# Mutating a helical minibinder against a MarR family regulator

The starting design was a 91-residue minibinder that laid its first two helices against a MarR family transcriptional regulator from Bacillales, possibly one domain of the full protein. All structures and effects on binding described here were computed, not measured.

Target sequence: MIAQTYRKLNQLLFLRLKEYEITPEQWSVLYRLSQKDGINQREIAIRTSKDQPTTKRILDCLQKKNLIEKKMSPSDRRAFLIYLTDKGKHLAQQLLPIEQKIMAEISVGMDQAEINQFKNKLLLISENINTLIND

Starting binder: SPADQVSDDPGELAAYAKKLRKRLRRLIRRLQRRLARLVDAGGDSAAGQAAIEKTALKLREANDLKRDLRRSSRDDMREAEAFLDEEAQQQ

Modelled complex:
């Protein structure tokens, strides 16, 4: 059930994001950077619940699209800090309402408290799985 | 940092990394119980939702640090030490 639902949600996101040439994976990274940029790749991976190679691949794609930039960390010359460009900030502002509309559309039949509790239960399950993977 | 005081002997590095992984495992168990309690209490308030999100992020970080310590690298040890020290101050 969970895997099938994820695949359907991902397909819907692909369809709604298609005109912006942004995948759901790319959007998840852009969204997190819109909340807090100037962070390194490891912190992005943690916040998006992705592994390091996947995170690097997504960041390279976003950089090629001029949506992010990498700046050398003042405190660690081997680390880069990731920032949204003005283009990246503008795009994130355009995509957020699209995601919000999708969330409203797919949650018809649930009130806000039901939606919040469902999300919280999924988060709990997700972290339990992550602990088992890393044991 | 204590990681910098471990000798270059691979056995001593591995032993210290194992010690840190054991401490992280104990912290992970505490954070899992906290997350379950926060979710069970309901996240209807902004403070409740913030606590849930913060606890989940700490769990992800702790699990990543524990996994990375398998390499027995001093850099990974320093990161794990900083994380564990910060969590101890919040107790």
């Amino acid at each position: 059930m969970i895997a099938q639902t994820y695949r359907k949600l991902n397909q819907l996101l692909f369809l709604r994001l298609k005109e912006y040439e942004i995948t759901p994976e790319q959007w998840s990274v852009l969204y997190r950077l819109s909340q807090k940029d100037g962070i390194n790749q490891r912190e992005i991976a943690i916040r998006t619940s992705k592994d390091q190679p996947t995170t690097k691949r997504i960041l390279d794609c976003l950089q090629k699209k001029n949506l992010i930039e990498k700046k050398m960390s003042p405190s660690d010359r081997r680390a880069f800090l990731i920032y949204l460009t003005d283009k990246g900030k503008h795009l994130a502002q355009q995509l957020l309402p699209i995601e919000q509309k999708i969330m409203a559309e797919i949650s018809v039949g649930m009130d806000q408290a039901e939606i919040n509790q469902f999300k919280n239960k999924l988060l709990l399950i997700s972290e339990n799985i992550n602990t088992l993977i890393n044991d | 940092s204590p990681a910098d005081q471990v000798s270059d002997d691979p056995g001593e590095l591995a032993a210290y990394a194992k010690k840190l992984r054991k401490r992280l495992r104990r912290l992970i168990r505490r954070l899992q119980r906290r997350l379950a309690r926060l979710v069970d209490a309901g996240g209807d308030s902004a403070a409740g939702q913030a606590a849930i999100e913060k606890t989940a992020l700490k769990l992800r970080e702790a699990n990543d640090l524990k996994r990375d310590l398998r390499r027995s690298s001093r850099d990974d040890m320093r990161e794990a030490e900083a994380f564990l020290d910060e969590e101890a101050q919040q107790q």

The binder's Leu35, Ala36, Val39, Ala56 and Leu59 packed along the target's last helix, between Asn120 and Glu127. Binder Arg60 bridged target Glu127 and the backbone of Ile46 and Arg47. Further along, the binder's second helix met the target's final residues and its Arg42. Each trial mutated the running best, initially this design.

## 1. Positions 53 and 59

Arginine in place of Glu53, with phenylalanine in place of Leu59, came out behind in the prediction. Phe59 still packed on target Glu127, but Arg53 lost the salt bridge to target Arg32 and found no steady partner. The charge reversal may have hurt, though neither mutation was tested alone.

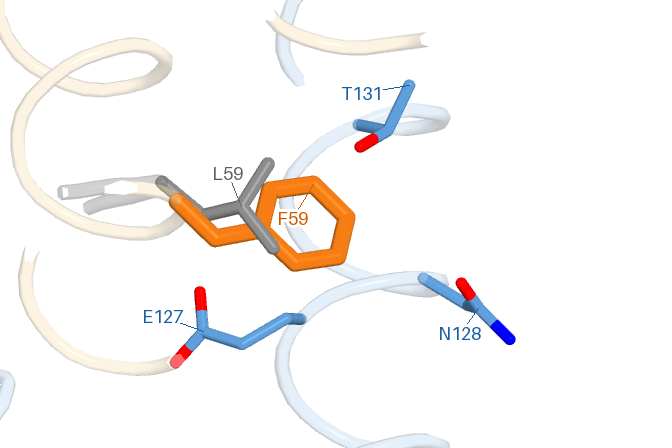
Phenylalanine in place of Leu59 near target Glu127, Asn128 and Thr131, with the old side chain gray, the new orange and target residues blue. Dashes in these pictures mark polar contacts in a single prediction; the text goes by what most predictions agree on, which may be fewer bonds.

## 2. Positions 63 and 66

Lysine in place of Asn63 and tyrosine in place of Lys66 were predicted to be severely damaging. Asn63 had hydrogen-bonded to target Thr131, and Lys66 had paired with target Asp135, a charge interaction tyrosine cannot supply. The mutant could not be placed reliably, so its contacts were unknown.

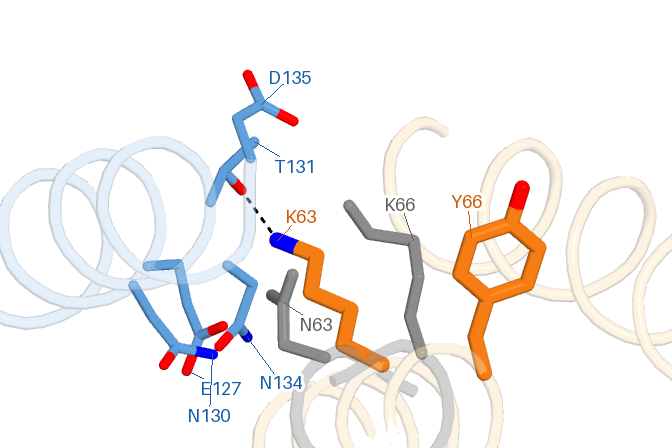
Lysine in place of Asn63 and tyrosine in place of Lys66, near target Thr131, Asn134 and Asp135.

## 3. Position 35

Phenylalanine in place of Leu35 reduced predicted binding. The ring kept leucine's contacts with target Leu124 and Glu127 and added Leu123, but binder Gln32 and Ala36 lost their packing. Its bulk may have pushed these first-helix neighbors away.

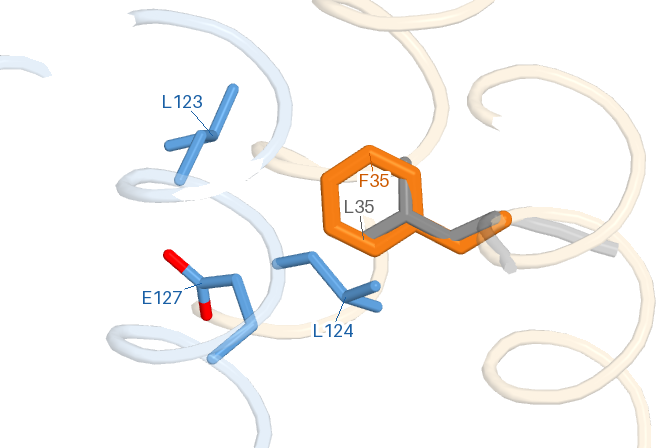
Phenylalanine in place of Leu35, beside target Leu123, Leu124 and Glu127.

## 4. Position 63

Arginine in place of Asn63 was a predicted loss. It kept the hydrogen bond to target Thr131 and added a salt bridge to Glu127, while binder Arg70 released the target's end. The contacts offered no clear explanation: extra bonds did not guarantee a better prediction.

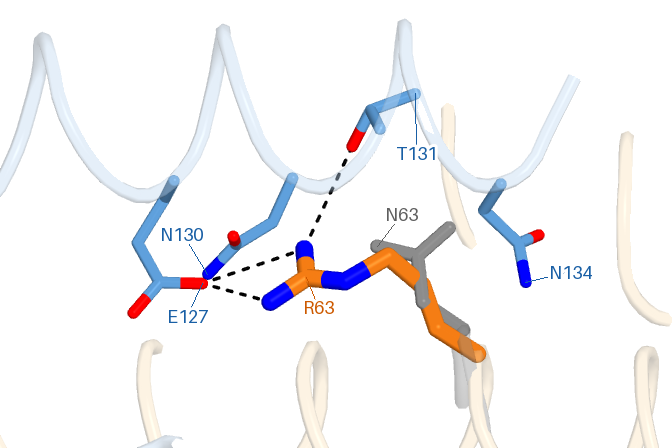
Arginine in place of Asn63, among target Glu127, Asn130, Thr131 and Asn134.

## 5. Position 70

Glutamine in place of Arg70 left predicted binding essentially unchanged. Arginine had hydrogen-bonded to the backbone of target Asn134 and Asp135, whereas glutamine made no lasting contact. Those peripheral bonds apparently contributed little, and the running best stood.

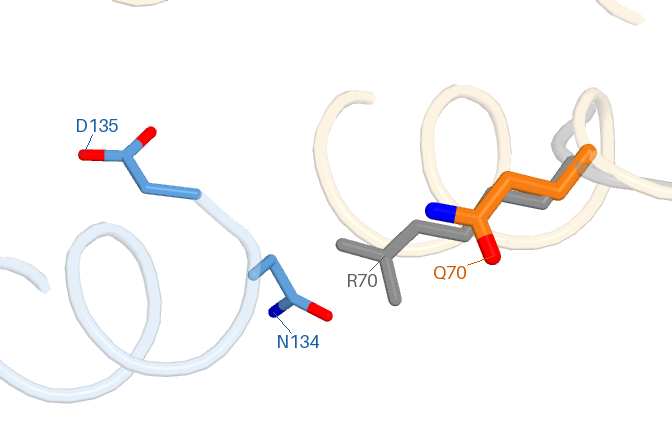
Glutamine in place of Arg70, near target Asn134 and Asp135.

## 6. Position 63

Histidine in place of Asn63 was predicted to be tolerated, without displacing the running best. Like asparagine, it hydrogen-bonded to target Thr131 and packed on Thr131 and Asn134, suggesting that a compact polar group suited this site. Binder Arg70 again lost its bonds, so their loss alone probably did not explain trial 4.

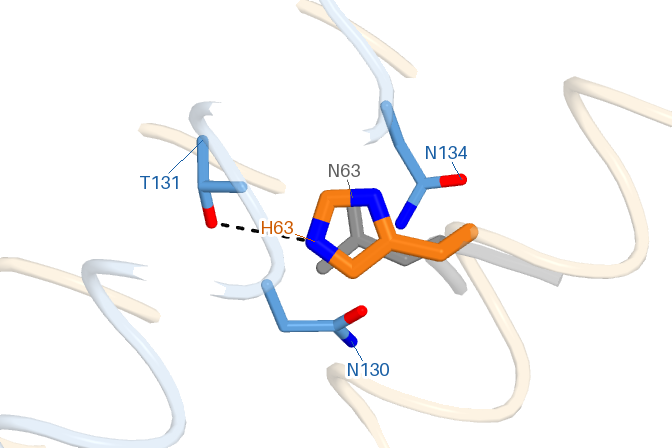
Histidine in place of Asn63, beside target Asn130, Thr131 and Asn134.

## 7. Positions 36 and 39

Valine in place of Ala36, with tryptophan in place of Val39, came out far behind in the prediction. Ala36 had rested on target Leu124, and Val39 on Asn120 and Lys121. No dependable binding arrangement emerged; enlarging both residues may have crowded the closely packed helices.

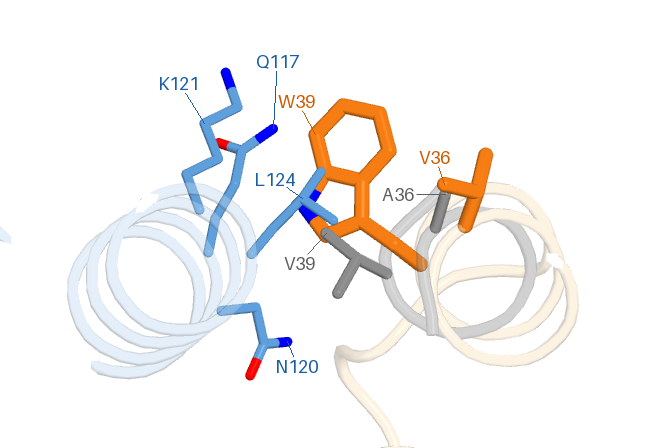
Valine in place of Ala36 and tryptophan in place of Val39, near target Gln117, Asn120, Lys121 and Leu124.

## 8. Position 28

Valine in place of Ile28 made little difference to predicted binding. Isoleucine had only grazed target Thr131, while valine packed against it; elsewhere, binder Ala56 lost contact with target Glu127. Either branched side chain seemed acceptable, and Ile28 stayed.

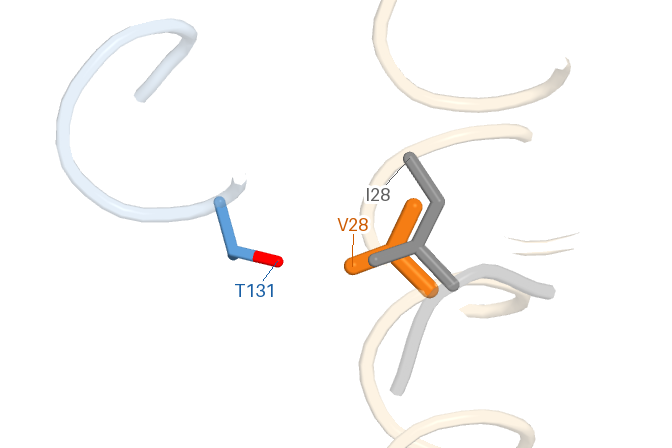
Valine in place of Ile28, beside target Thr131.

## 9. Positions 49 and 56

Methionine in place of Gln49 and asparagine in place of Ala56 were predicted to destabilize the complex greatly. Gln49 had lightly brushed target Asn116 and Asn120, while Ala56 had packed against Leu123 and Glu127. A larger polar group may have fitted poorly there, but the mutant's placement was too uncertain to tell.

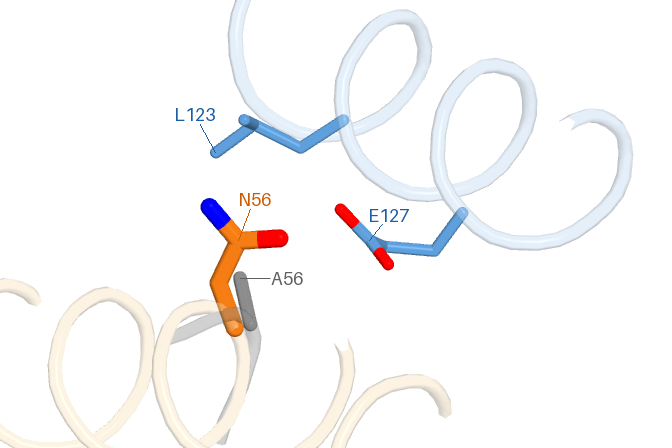
Asparagine in place of Ala56, near target Leu123 and Glu127.

## 10. Position 32

Threonine in place of Gln32 was neutral in the prediction and was not kept. The shorter side chain gave up glutamine's hydrogen bond to target Thr131 and scarcely reached Asn128 or Thr131, suggesting that this bond was dispensable.

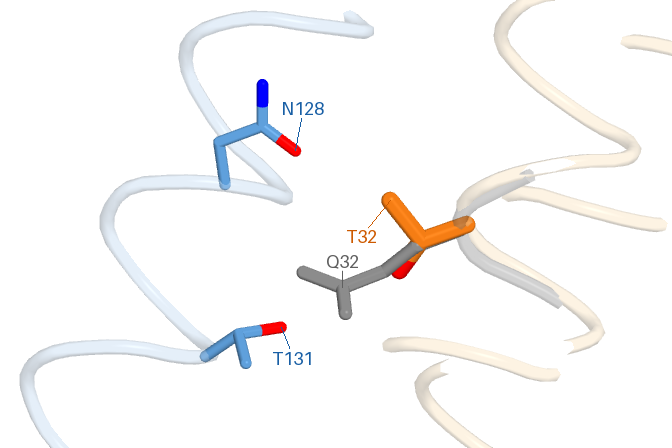
Threonine in place of Asp-free neighbor Gln32, near target Asn128 and Thr131.

## 11. Position 64

Glutamine in place of Asp64 was predicted to be advantageous and became the running best. Aspartate had skimmed target Ile46, and glutamine only skimmed Ile46 and Arg42. Binder Arg67 gained a hydrogen bond to target Asn134 as Arg70 lost one. The benefit may have been indirect, perhaps because glutamine favors helices more than aspartate does.

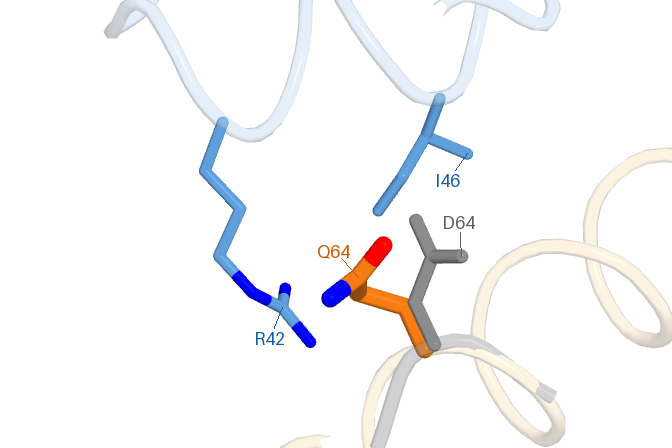
Glutamine in place of Asp64, near target Arg42 and Ile46.

## 12. Positions 36 and 68

Tryptophan in place of Ala36, with lysine in place of Asp68, reduced predicted binding. Despite its size, Trp36 made only glancing contact with target Leu124, where alanine had packed. Lys68 replaced a salt bridge to target Arg42 with neighboring positive charges. Either mutation could have contributed.

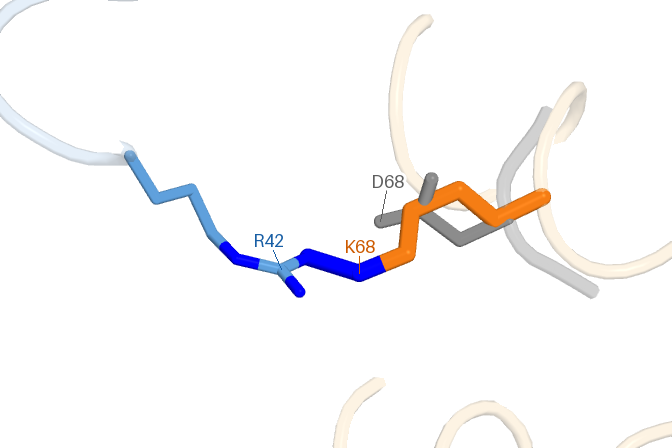
Lysine in place of Asp68, near target Arg42.

## 13. Positions 53 and 63

Methionine in place of both Glu53 and Asn63 brought a large predicted loss. Glu53 by then hardly reached target Arg32, and Met53 merely brushed Leu123. Met63 packed on target Asn130 and Thr131 without asparagine's hydrogen bond, and binder Lys66 lost its salt bridge to target Asp135. Weakening this polar cluster was a plausible cause.

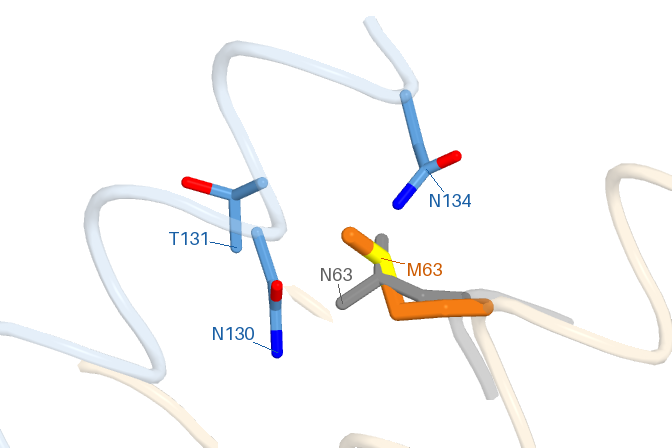
Methionine in place of Asn63, beside target Asn130, Thr131 and Asn134.

## 14. Positions 53 and 57

Asparagine in place of Glu53 and methionine in place of Leu57 came out behind in the prediction. Met57 packed on target Arg47 as leucine had, while Asn53 traded faint contact with Arg32 for faint contact with Leu123. Binder Glu61 lost a salt bridge to target Arg42, and Ala56 its packing on Glu127, hinting at a shifted second helix.

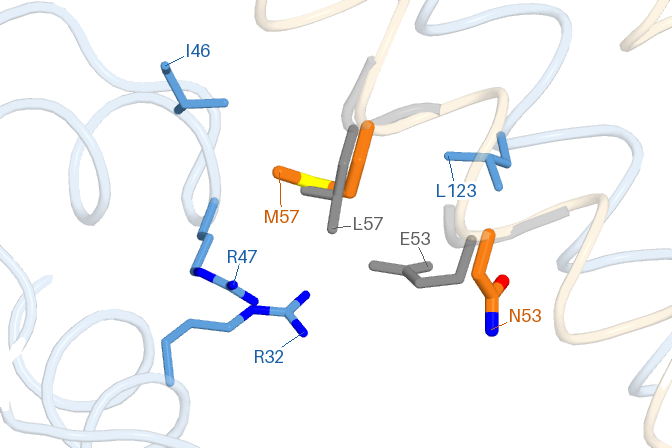
Asparagine in place of Glu53 and methionine in place of Leu57, near target Arg32, Ile46, Arg47 and Leu123.

## 15. Positions 66 and 68

Arginine in place of Lys66, with glutamate in place of Asp68, improved predicted binding, and both joined Gln64 in the running best. Arg66 kept the bonds to target Asp135 and the Asn134 backbone, adding packing on Asn134. Glu68 kept the salt bridge to target Arg42 and also packed against it. Greater reach with unchanged charges probably helped, though the individual contributions were not separated.

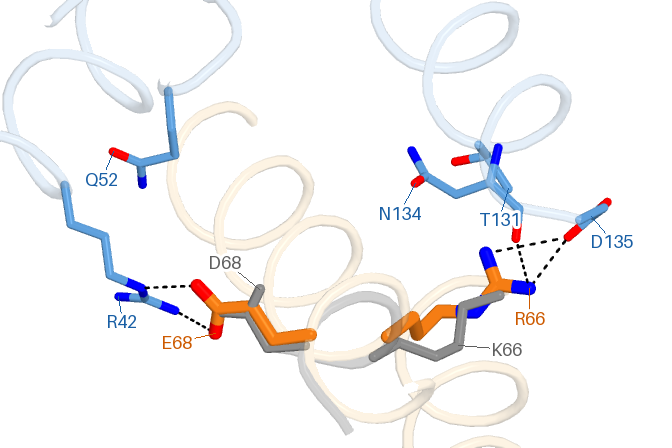
Arginine in place of Lys66 and glutamate in place of Asp68, near target Arg42, Asn134 and Asp135.

## 16. Positions 59 and 60

Asparagine in place of Leu59 and tyrosine in place of Arg60 were predicted to be strongly damaging. Asn59 exchanged packing on target Glu127 for a hydrogen bond. Tyr60 still packed on target Ile46 and Ser49, but lacked arginine's salt bridge to Glu127 and its bonds to the Ile46 and Arg47 backbone. Losing that link between two target regions probably mattered.

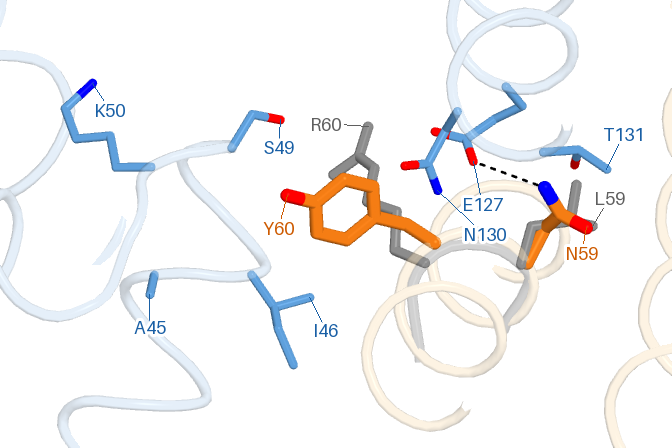
Asparagine in place of Leu59 and tyrosine in place of Arg60, near target Ile46, Ser49 and Glu127.

## What the target wants from a binder

The best design carried Gln64, Arg66 and Glu68. It came out far ahead of the start in the prediction, with a confidently modelled interface.

Final binder: SPADQVSDDPGELAAYAKKLRKRLRRLIRRLQRRLARLVDAGGDSAAGQAAIEKTALKLREANQLRRELRRSSRDDMREAEAFLDEEAQQQ

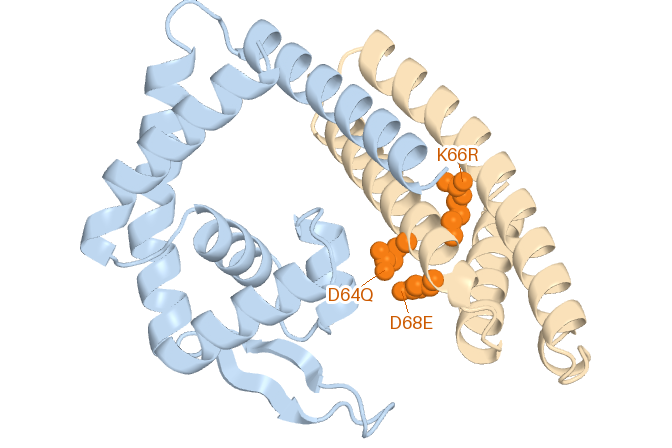
The final complex, with the target pale blue, the binder pale orange and side chains that differ from the start as orange spheres.

Along the target's last helix, the predictions favored modest nonpolar binder residues: leucine at 35 and 59, alanine at 36 and 56, and valine at 39. Around these, they favored arginine at 60 to span target Glu127 and the Ile46–Arg47 backbone, asparagine or histidine at 63 for target Thr131, and glutamine over aspartate at 64. Long, complementary charges did best as a pair, with Arg66 facing target Asp135 and Glu68 facing target Arg42. Binder positions 28, 32 and 70 tolerated the mutations tried.

The predictions argued against aromatic bulk at binder positions 35, 36 and 39, long side chains at 63, positive charge beside target Arg42, and replacing Glu53 or Arg60. Most of these warnings came from paired mutations, so they were less certain for any single position.